Editing a nanobody against a DUF2624 domain-containing protein

The target is a DUF2624 domain-containing protein from the Terrabacteria group: MFQLIKNYVSKMKIEDVRKFALKNGIELSDSELDFVYRFVKKNYEALYANPNIDLSKYKNHFSEENYQKIMKLVTEYKAKYLGM

The starting nanobody, numbered sequentially along its chain: QVQLQESGGGLVQAGGSLRLSCAVSGITVSKNGLYWYRQAPGKQRELVAIIIPGIPPMYADSAKGRFTISRDNTKNTVYLQMDNLKPEDTAVYYCNALAGGRRYWGQGTQVTVSS

All structures and binding outcomes here are computed predictions, and none comes from an assay.

Round 1 is Ile55Gly + Tyr59Trp, both in the binder's CDR2. Against the baseline, which is the starting design, this variant loses heavily on predicted affinity. In the baseline, Ile55 rests against target Phe20, and the backbone of Tyr59 hydrogen-bonds to target Asn7. The variant has no reliable bound pose. Glycine removes a hydrophobic side chain and tryptophan adds bulk, but this round cannot separate their effects. Neither edit is kept.

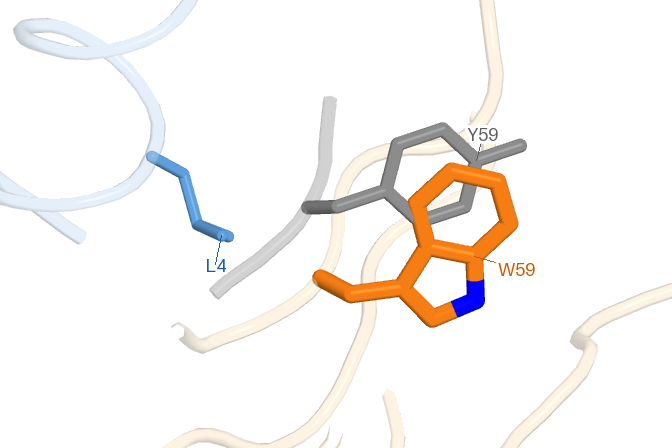
Tyr59Trp near target Leu4, with the old side chain in gray, the new one in orange and target residues in blue. Dashes in these pictures mark polar contacts in a single prediction; the discussion ignores those that don't recur across predictions.

Round 2 is Tyr59Ile. The variant shows much poorer predicted binding, and it cannot be placed on the target with confidence. The hydrogen bond from this position to target Asn7 uses the backbone, which isoleucine also has, so the contacts do not explain the loss. The tyrosine ring may help hold this stretch of the binder in shape.

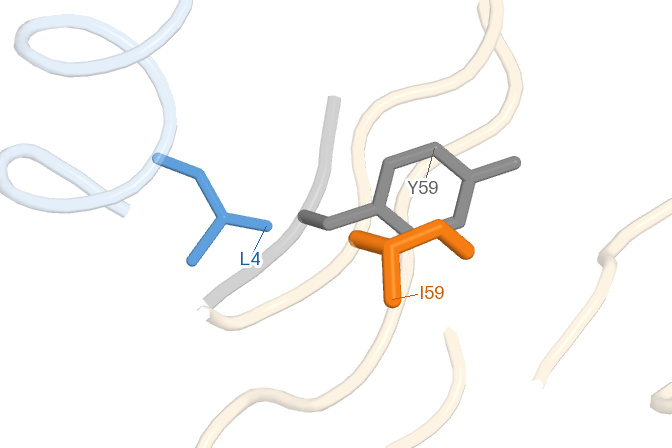
Tyr59Ile, shown with target Leu4.

Round 3 is Asn32Tyr, in CDR1. Its modelled binding is about on par with that of the baseline. Asn32 only grazes target Tyr81, and the larger tyrosine does no more. Next door, binder Lys31 loses its backbone hydrogen bond to Tyr81 at no evident net cost. Position 32 seems too peripheral to profit from a ring, and the asparagine stays.

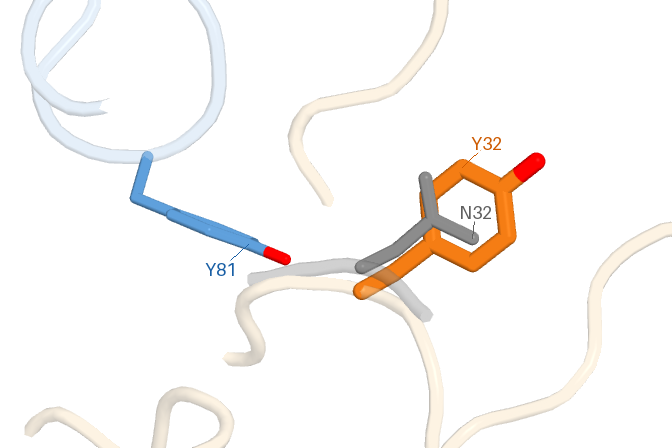
Asn32Tyr, shown with target Tyr81.

Round 4 evaluates Tyr59Trp alone. This binder is predicted to bind far more weakly than the baseline. The pose in which position 59 bonds to target Asn7 gives way to no dependable arrangement. This edit is therefore enough to account for round 1, which leaves the effect of Ile55Gly unknown. Since tryptophan and isoleucine both fare badly, neither an aromatic ring nor hydrophobicity in general appears sufficient to replace tyrosine.

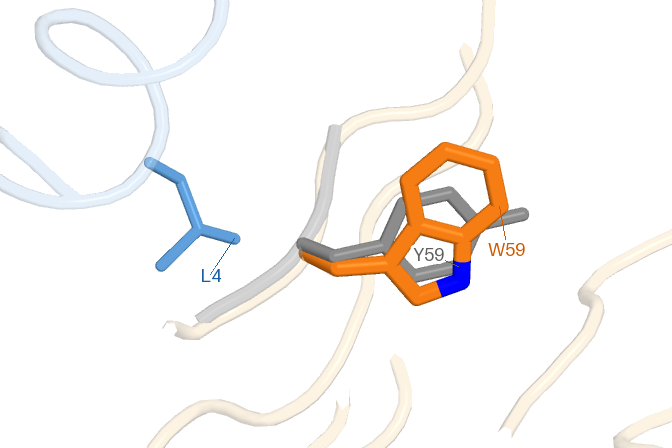
Tyr59Trp, shown with target Leu4.

Round 5 is Pro56Phe, in CDR2. Put simply, the edit is expected to make the binder stick to the target more tightly. Proline packs only against target Tyr8, while phenylalanine reaches Tyr8, Lys11, Met12 and Asp16. A broad, flat ring can cover aromatic and methionine side chains along with the carbon portions of charged ones, which probably accounts for much of the gain.

The surroundings change too. Binder Ile55 picks up Tyr8, and binder Lys64, previously close to the like charge of target Lys11, now packs against target Asn7 and hydrogen-bonds to it. Pro56Phe is carried into the baseline.

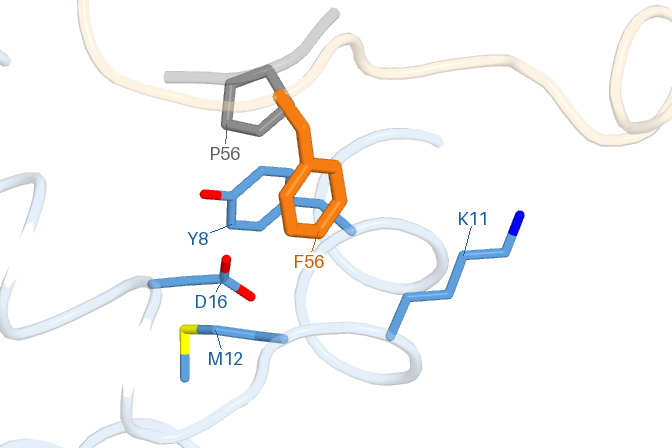
Pro56Phe among target Tyr8, Lys11, Met12 and Asp16.

Round 6 is Gly33Leu + Ile52Leu, in CDR1 and CDR2 respectively. The model estimates that the pair sharply diminishes binding. In the baseline, Gly33 just brushes target Tyr81, and Ile52 lies against target Tyr77 and Tyr81. No trustworthy complex emerges for the variant. A side chain at 33 could crowd Tyr81, or moving the branch point at 52 could spoil the fit, and the round does not tell these apart.

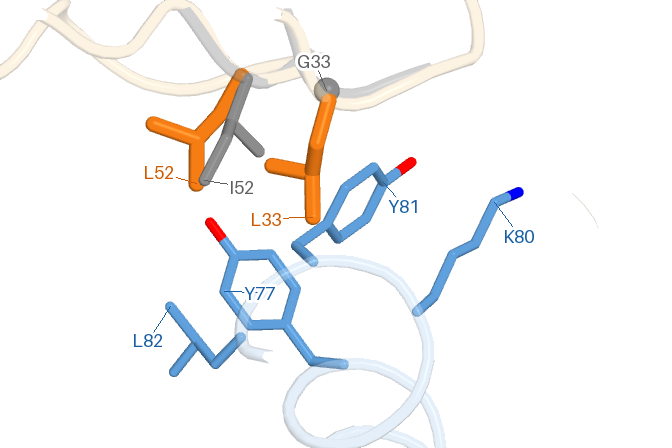
Gly33Leu + Ile52Leu laid onto the earlier design's pose, with target Tyr77, Lys80, Tyr81 and Leu82.

Round 7 is Phe56Glu + Tyr59Val. Against the baseline, the variant loses by a wide margin on computed affinity. Its placement is uncertain, so neither the packing at 56 nor the bond from 59 to target Asn7 can be followed. Glutamate puts a negative charge where a ring covered target Tyr8 and Met12, close to the acidic Asp16, which could be costly even with Lys11 nearby. However, replacing Tyr59 has been damaging on its own, so the loss cannot be assigned to the glutamate.

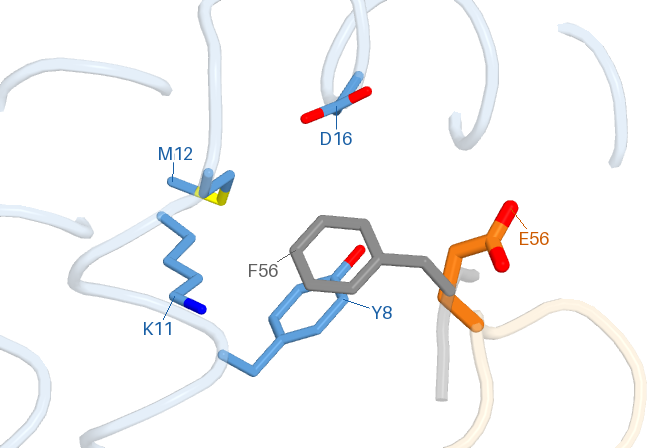
Phe56Glu among target Tyr8, Lys11, Met12 and Asp16.

Round 8 is Phe56Leu. The variant shows poorer predicted binding. Leucine makes only glancing contact with target Tyr8 and Asp16, and the packing against Lys11 and Met12 is gone. It is hydrophobic like phenylalanine, but apparently too short to span this patch.

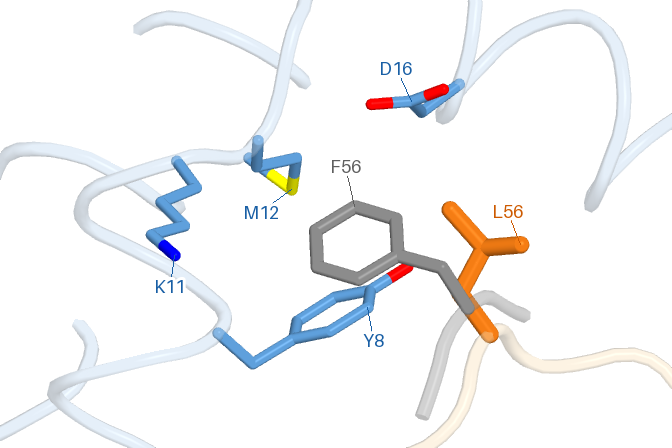
Phe56Leu, shown with target Tyr8, Lys11, Met12 and Asp16.

Round 9 is Phe56Met. Its modelled binding is weaker than that of the baseline. Methionine holds on to target Tyr8 but gives up Lys11, Met12 and Asp16. Binder Met58 regains a contact with target Ile5, which does not make up the difference. Taken with proline and leucine, this suggests that the patch rewards the breadth of a ring more than a flexible nonpolar chain. Phe56 stays.

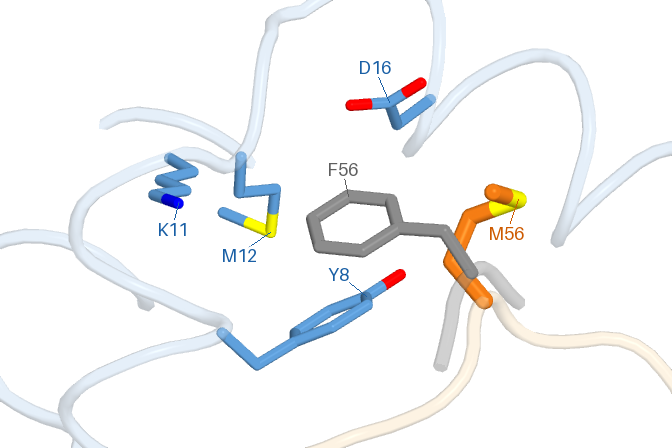
Phe56Met, shown with target Tyr8, Lys11, Met12 and Asp16.

Round 10 evaluates Ile50Arg, in CDR2. This binder is predicted to bind much more weakly than the baseline. Ile50 sits against target Met1 and Leu4, which binder Leu47 also contacts from the framework. With arginine, the model finds no convincing way to dock the binder. A long, charged side chain is probably hard to accommodate in this nonpolar cluster, where it would lose water without gaining an obvious acidic partner.

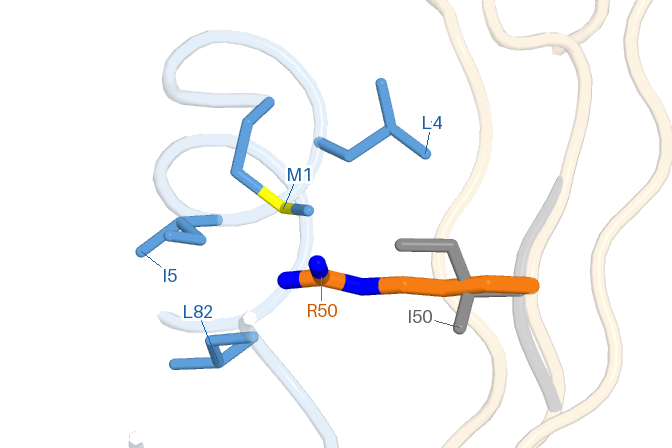
Ile50Arg laid onto the earlier design's pose, with target Met1, Leu4, Ile5 and Leu82.

Round 11 is Ile52Leu + Tyr59Arg. The pair is expected to make the binder stick far less tightly. The baseline's contacts from 52 to target Tyr77 and Tyr81, and from 59 to target Asn7, have no reliable counterpart because the variant's pose is unresolved. Ile52Leu has now appeared in two large losses, but each time with another suspect edit, so its own effect remains open.

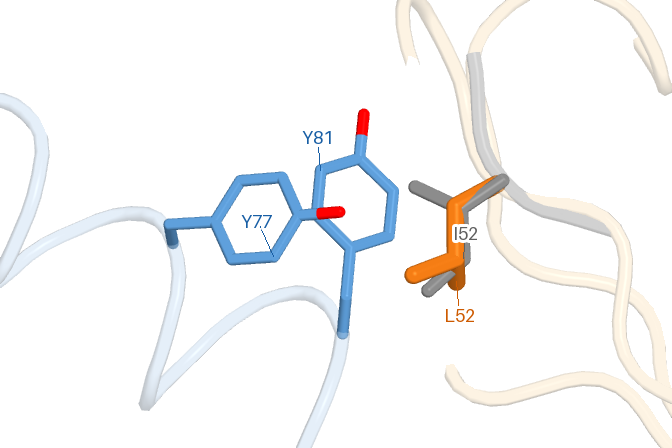
Ile52Leu laid onto the earlier design's pose, with target Tyr77 and Tyr81.

Round 12 is Ile55Phe. The model estimates that it leaves binding about the same. Phenylalanine keeps the isoleucine's contacts with target Tyr8 and Phe20 and adds Tyr77, while binder Ile52 loses its own contact with Tyr77. This looks like one binder residue taking over a surface from another, with little net benefit. Either hydrophobic side chain seems to suit this aromatic patch, and the baseline keeps Ile55.

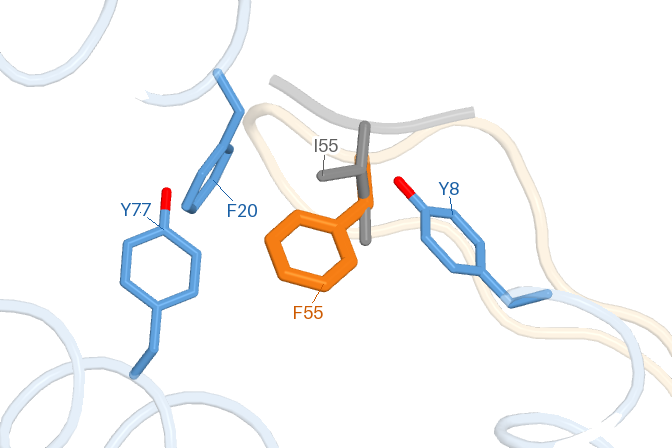
Ile55Phe among target Tyr8, Phe20 and Tyr77.

Round 13 is Gly33Phe + Phe56Tyr. Against the baseline, the variant loses badly on predicted affinity, and no credible bound structure is found. One edit puts a ring where glycine lightly touches target Tyr81. The other adds a hydroxyl to the ring that covers target Tyr8, Lys11, Met12 and Asp16. The shared enlargement of Gly33 here and in round 6 makes crowding a plausible cause, but neither edit is tested alone.

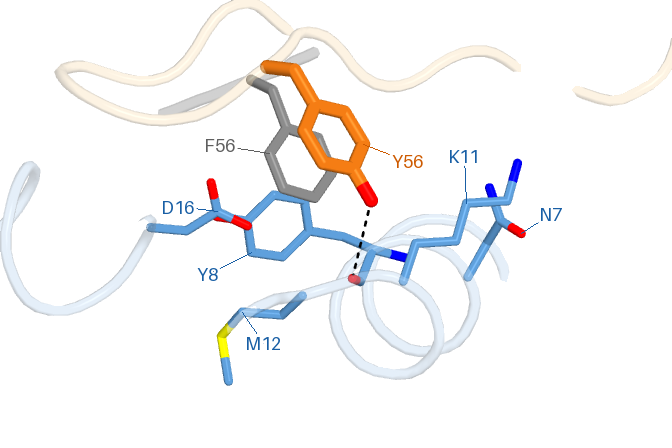
Phe56Tyr, shown with target Asn7, Tyr8, Lys11, Met12 and Asp16.

Round 14 is Tyr35Leu, in CDR1. The variant shows far poorer computed binding and has no well-defined position on the target. Tyr35 hydrogen-bonds to the backbone of target Tyr81, and leucine has neither the hydroxyl nor the reach to do so. That bond may be an important anchor, although the edit also removes the ring, so the loss may not be due to the bond alone.

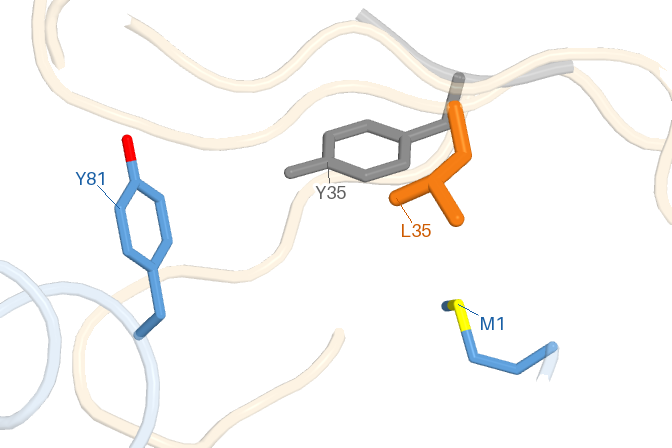
Tyr35Leu, shown with target Met1 and Tyr81.

Round 15 is Ile52Tyr. Its modelled binding is much weaker than that of the baseline. Isoleucine packs against target Tyr77 and Tyr81, whereas the tyrosine variant yields no pose that can be trusted. Having aromatic neighbours does not guarantee room for another ring. The site may depend on the particular compact shape of isoleucine, a reading that also fits the paired results with leucine.

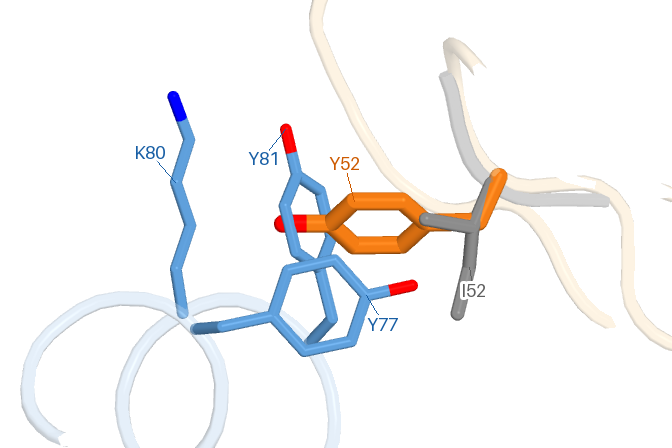
Ile52Tyr laid onto the earlier design's pose, with target Tyr77, Lys80 and Tyr81.

Round 16 evaluates Asn32Ser + Tyr59Ser. This binder is predicted to bind far more weakly than the baseline. With no dependable complex, the light touch of position 32 on target Tyr81 and the bond from 59 to target Asn7 cannot be traced. Position 32 tolerated a change in round 3, while every variant lacking Tyr59 has dropped steeply. Tyr59Ser is thus the likelier cause, though it is not isolated.

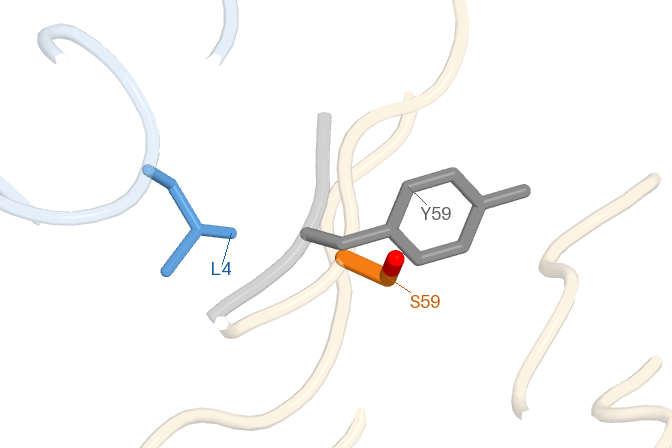
Tyr59Ser, shown with target Leu4.

Round 17 is Gly54Asp, in CDR2. The edit is expected to make the binder stick more tightly. Glycine only skims target Phe20 and Lys23, whereas aspartate packs against both and forms a hydrogen bond with target Asn24. A short acidic side chain seems well suited here, since it can accept a bond from the asparagine amide and its charge complements the nearby lysine. Gly54Asp joins Pro56Phe in the baseline.

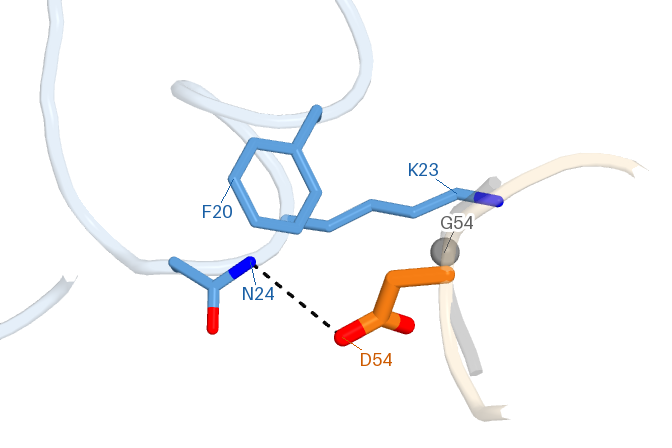
Gly54Asp beside target Phe20, Lys23 and Asn24.

Round 18 is Leu34Met + Gly100Glu, in CDR1 and CDR3 respectively. The model estimates that the pair boosts binding. Neither position makes a lasting contact with the target, before or after. The change appears elsewhere, as binder Ile52 and Leu98 both begin to pack against target Leu82. The edits may act indirectly by adjusting how the loops sit, but the contacts do not show how, or which edit matters. Both are carried forward.

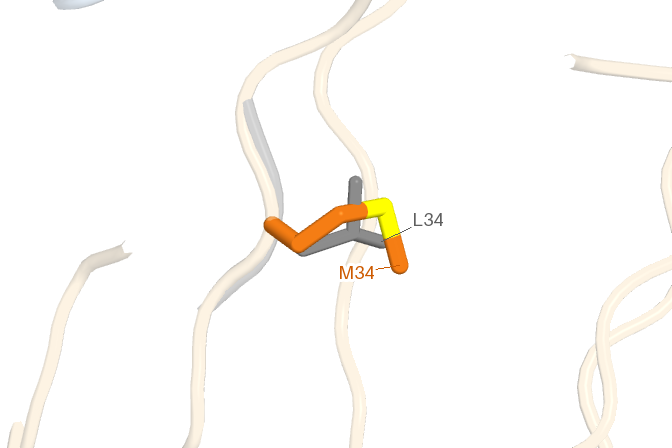
Leu34Met, with no target residue close enough to be drawn.

Round 19 is Leu98Met, in CDR3. Against the baseline, the variant loses heavily on predicted affinity. Leucine packs against target Tyr81 and Leu82, while methionine makes only faint contact with Lys80 and Gly83. Binder Ile52 also loses its hold on Leu82. The branched leucine seems to support a small hydrophobic cluster that the unbranched, more flexible methionine does not maintain. Leu98 stays.

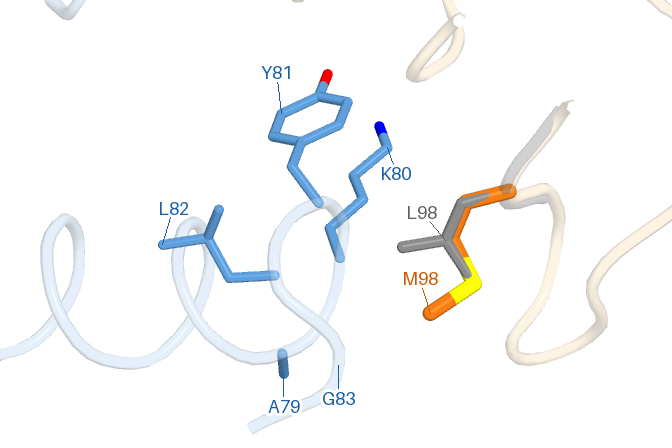
Leu98Met, shown with target Ala79, Lys80, Tyr81, Leu82 and Gly83.

The best design overall is the baseline from round 18, carrying Leu34Met + Gly54Asp + Pro56Phe + Gly100Glu. It is predicted to bind far better than the starting nanobody, and its interface is modelled with confidence.

Its sequence is: QVQLQESGGGLVQAGGSLRLSCAVSGITVSKNGMYWYRQAPGKQRELVAIIIPDIFPMYADSAKGRFTISRDNTKNTVYLQMDNLKPEDTAVYYCNALAEGRRYWGQGTQVTVSS

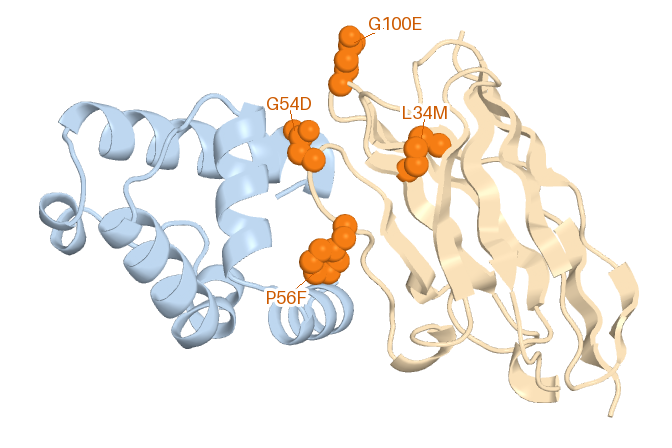
The whole final complex, with the target in pale blue, the binder in pale orange and the side chains that differ from the start as orange spheres.

For this target, the predictions favor a largely hydrophobic face built around CDR2, with polar bonds at specific points. Binder position 56 does best with phenylalanine, spread over target Tyr8, Lys11, Met12 and Asp16. Position 55 accepts isoleucine or phenylalanine against Tyr8 and Phe20, and position 54 benefits from aspartate beside Lys23 and Asn24.

Around target Tyr77, Tyr81 and Leu82, the predictions favor the branched side chains of binder Ile52 and Leu98, along with Tyr35 for its bond to the Tyr81 backbone. Binder Pro53 adds a backbone bond to Tyr77. At the target's N-terminal end, binder Leu47, Ile50, Met58 and Ala60 cover Leu4, with the first two also on Met1, while binder Asp61, Lys64 and the Tyr59 backbone supply hydrogen bonds to Gln3 or Asn7. Of these, only positions 50 and 59 are tested, and both do best unchanged. Binder Met34 and Glu100 are supported only as a pair.

The predictions argue against replacing binder Tyr59, even though its contact runs through the backbone. They also disfavor arginine at 50, tyrosine at 52, leucine at 35, methionine at 98 and smaller nonpolar side chains at 56. Bulk at position 33 deserves caution, though that evidence comes only from paired edits.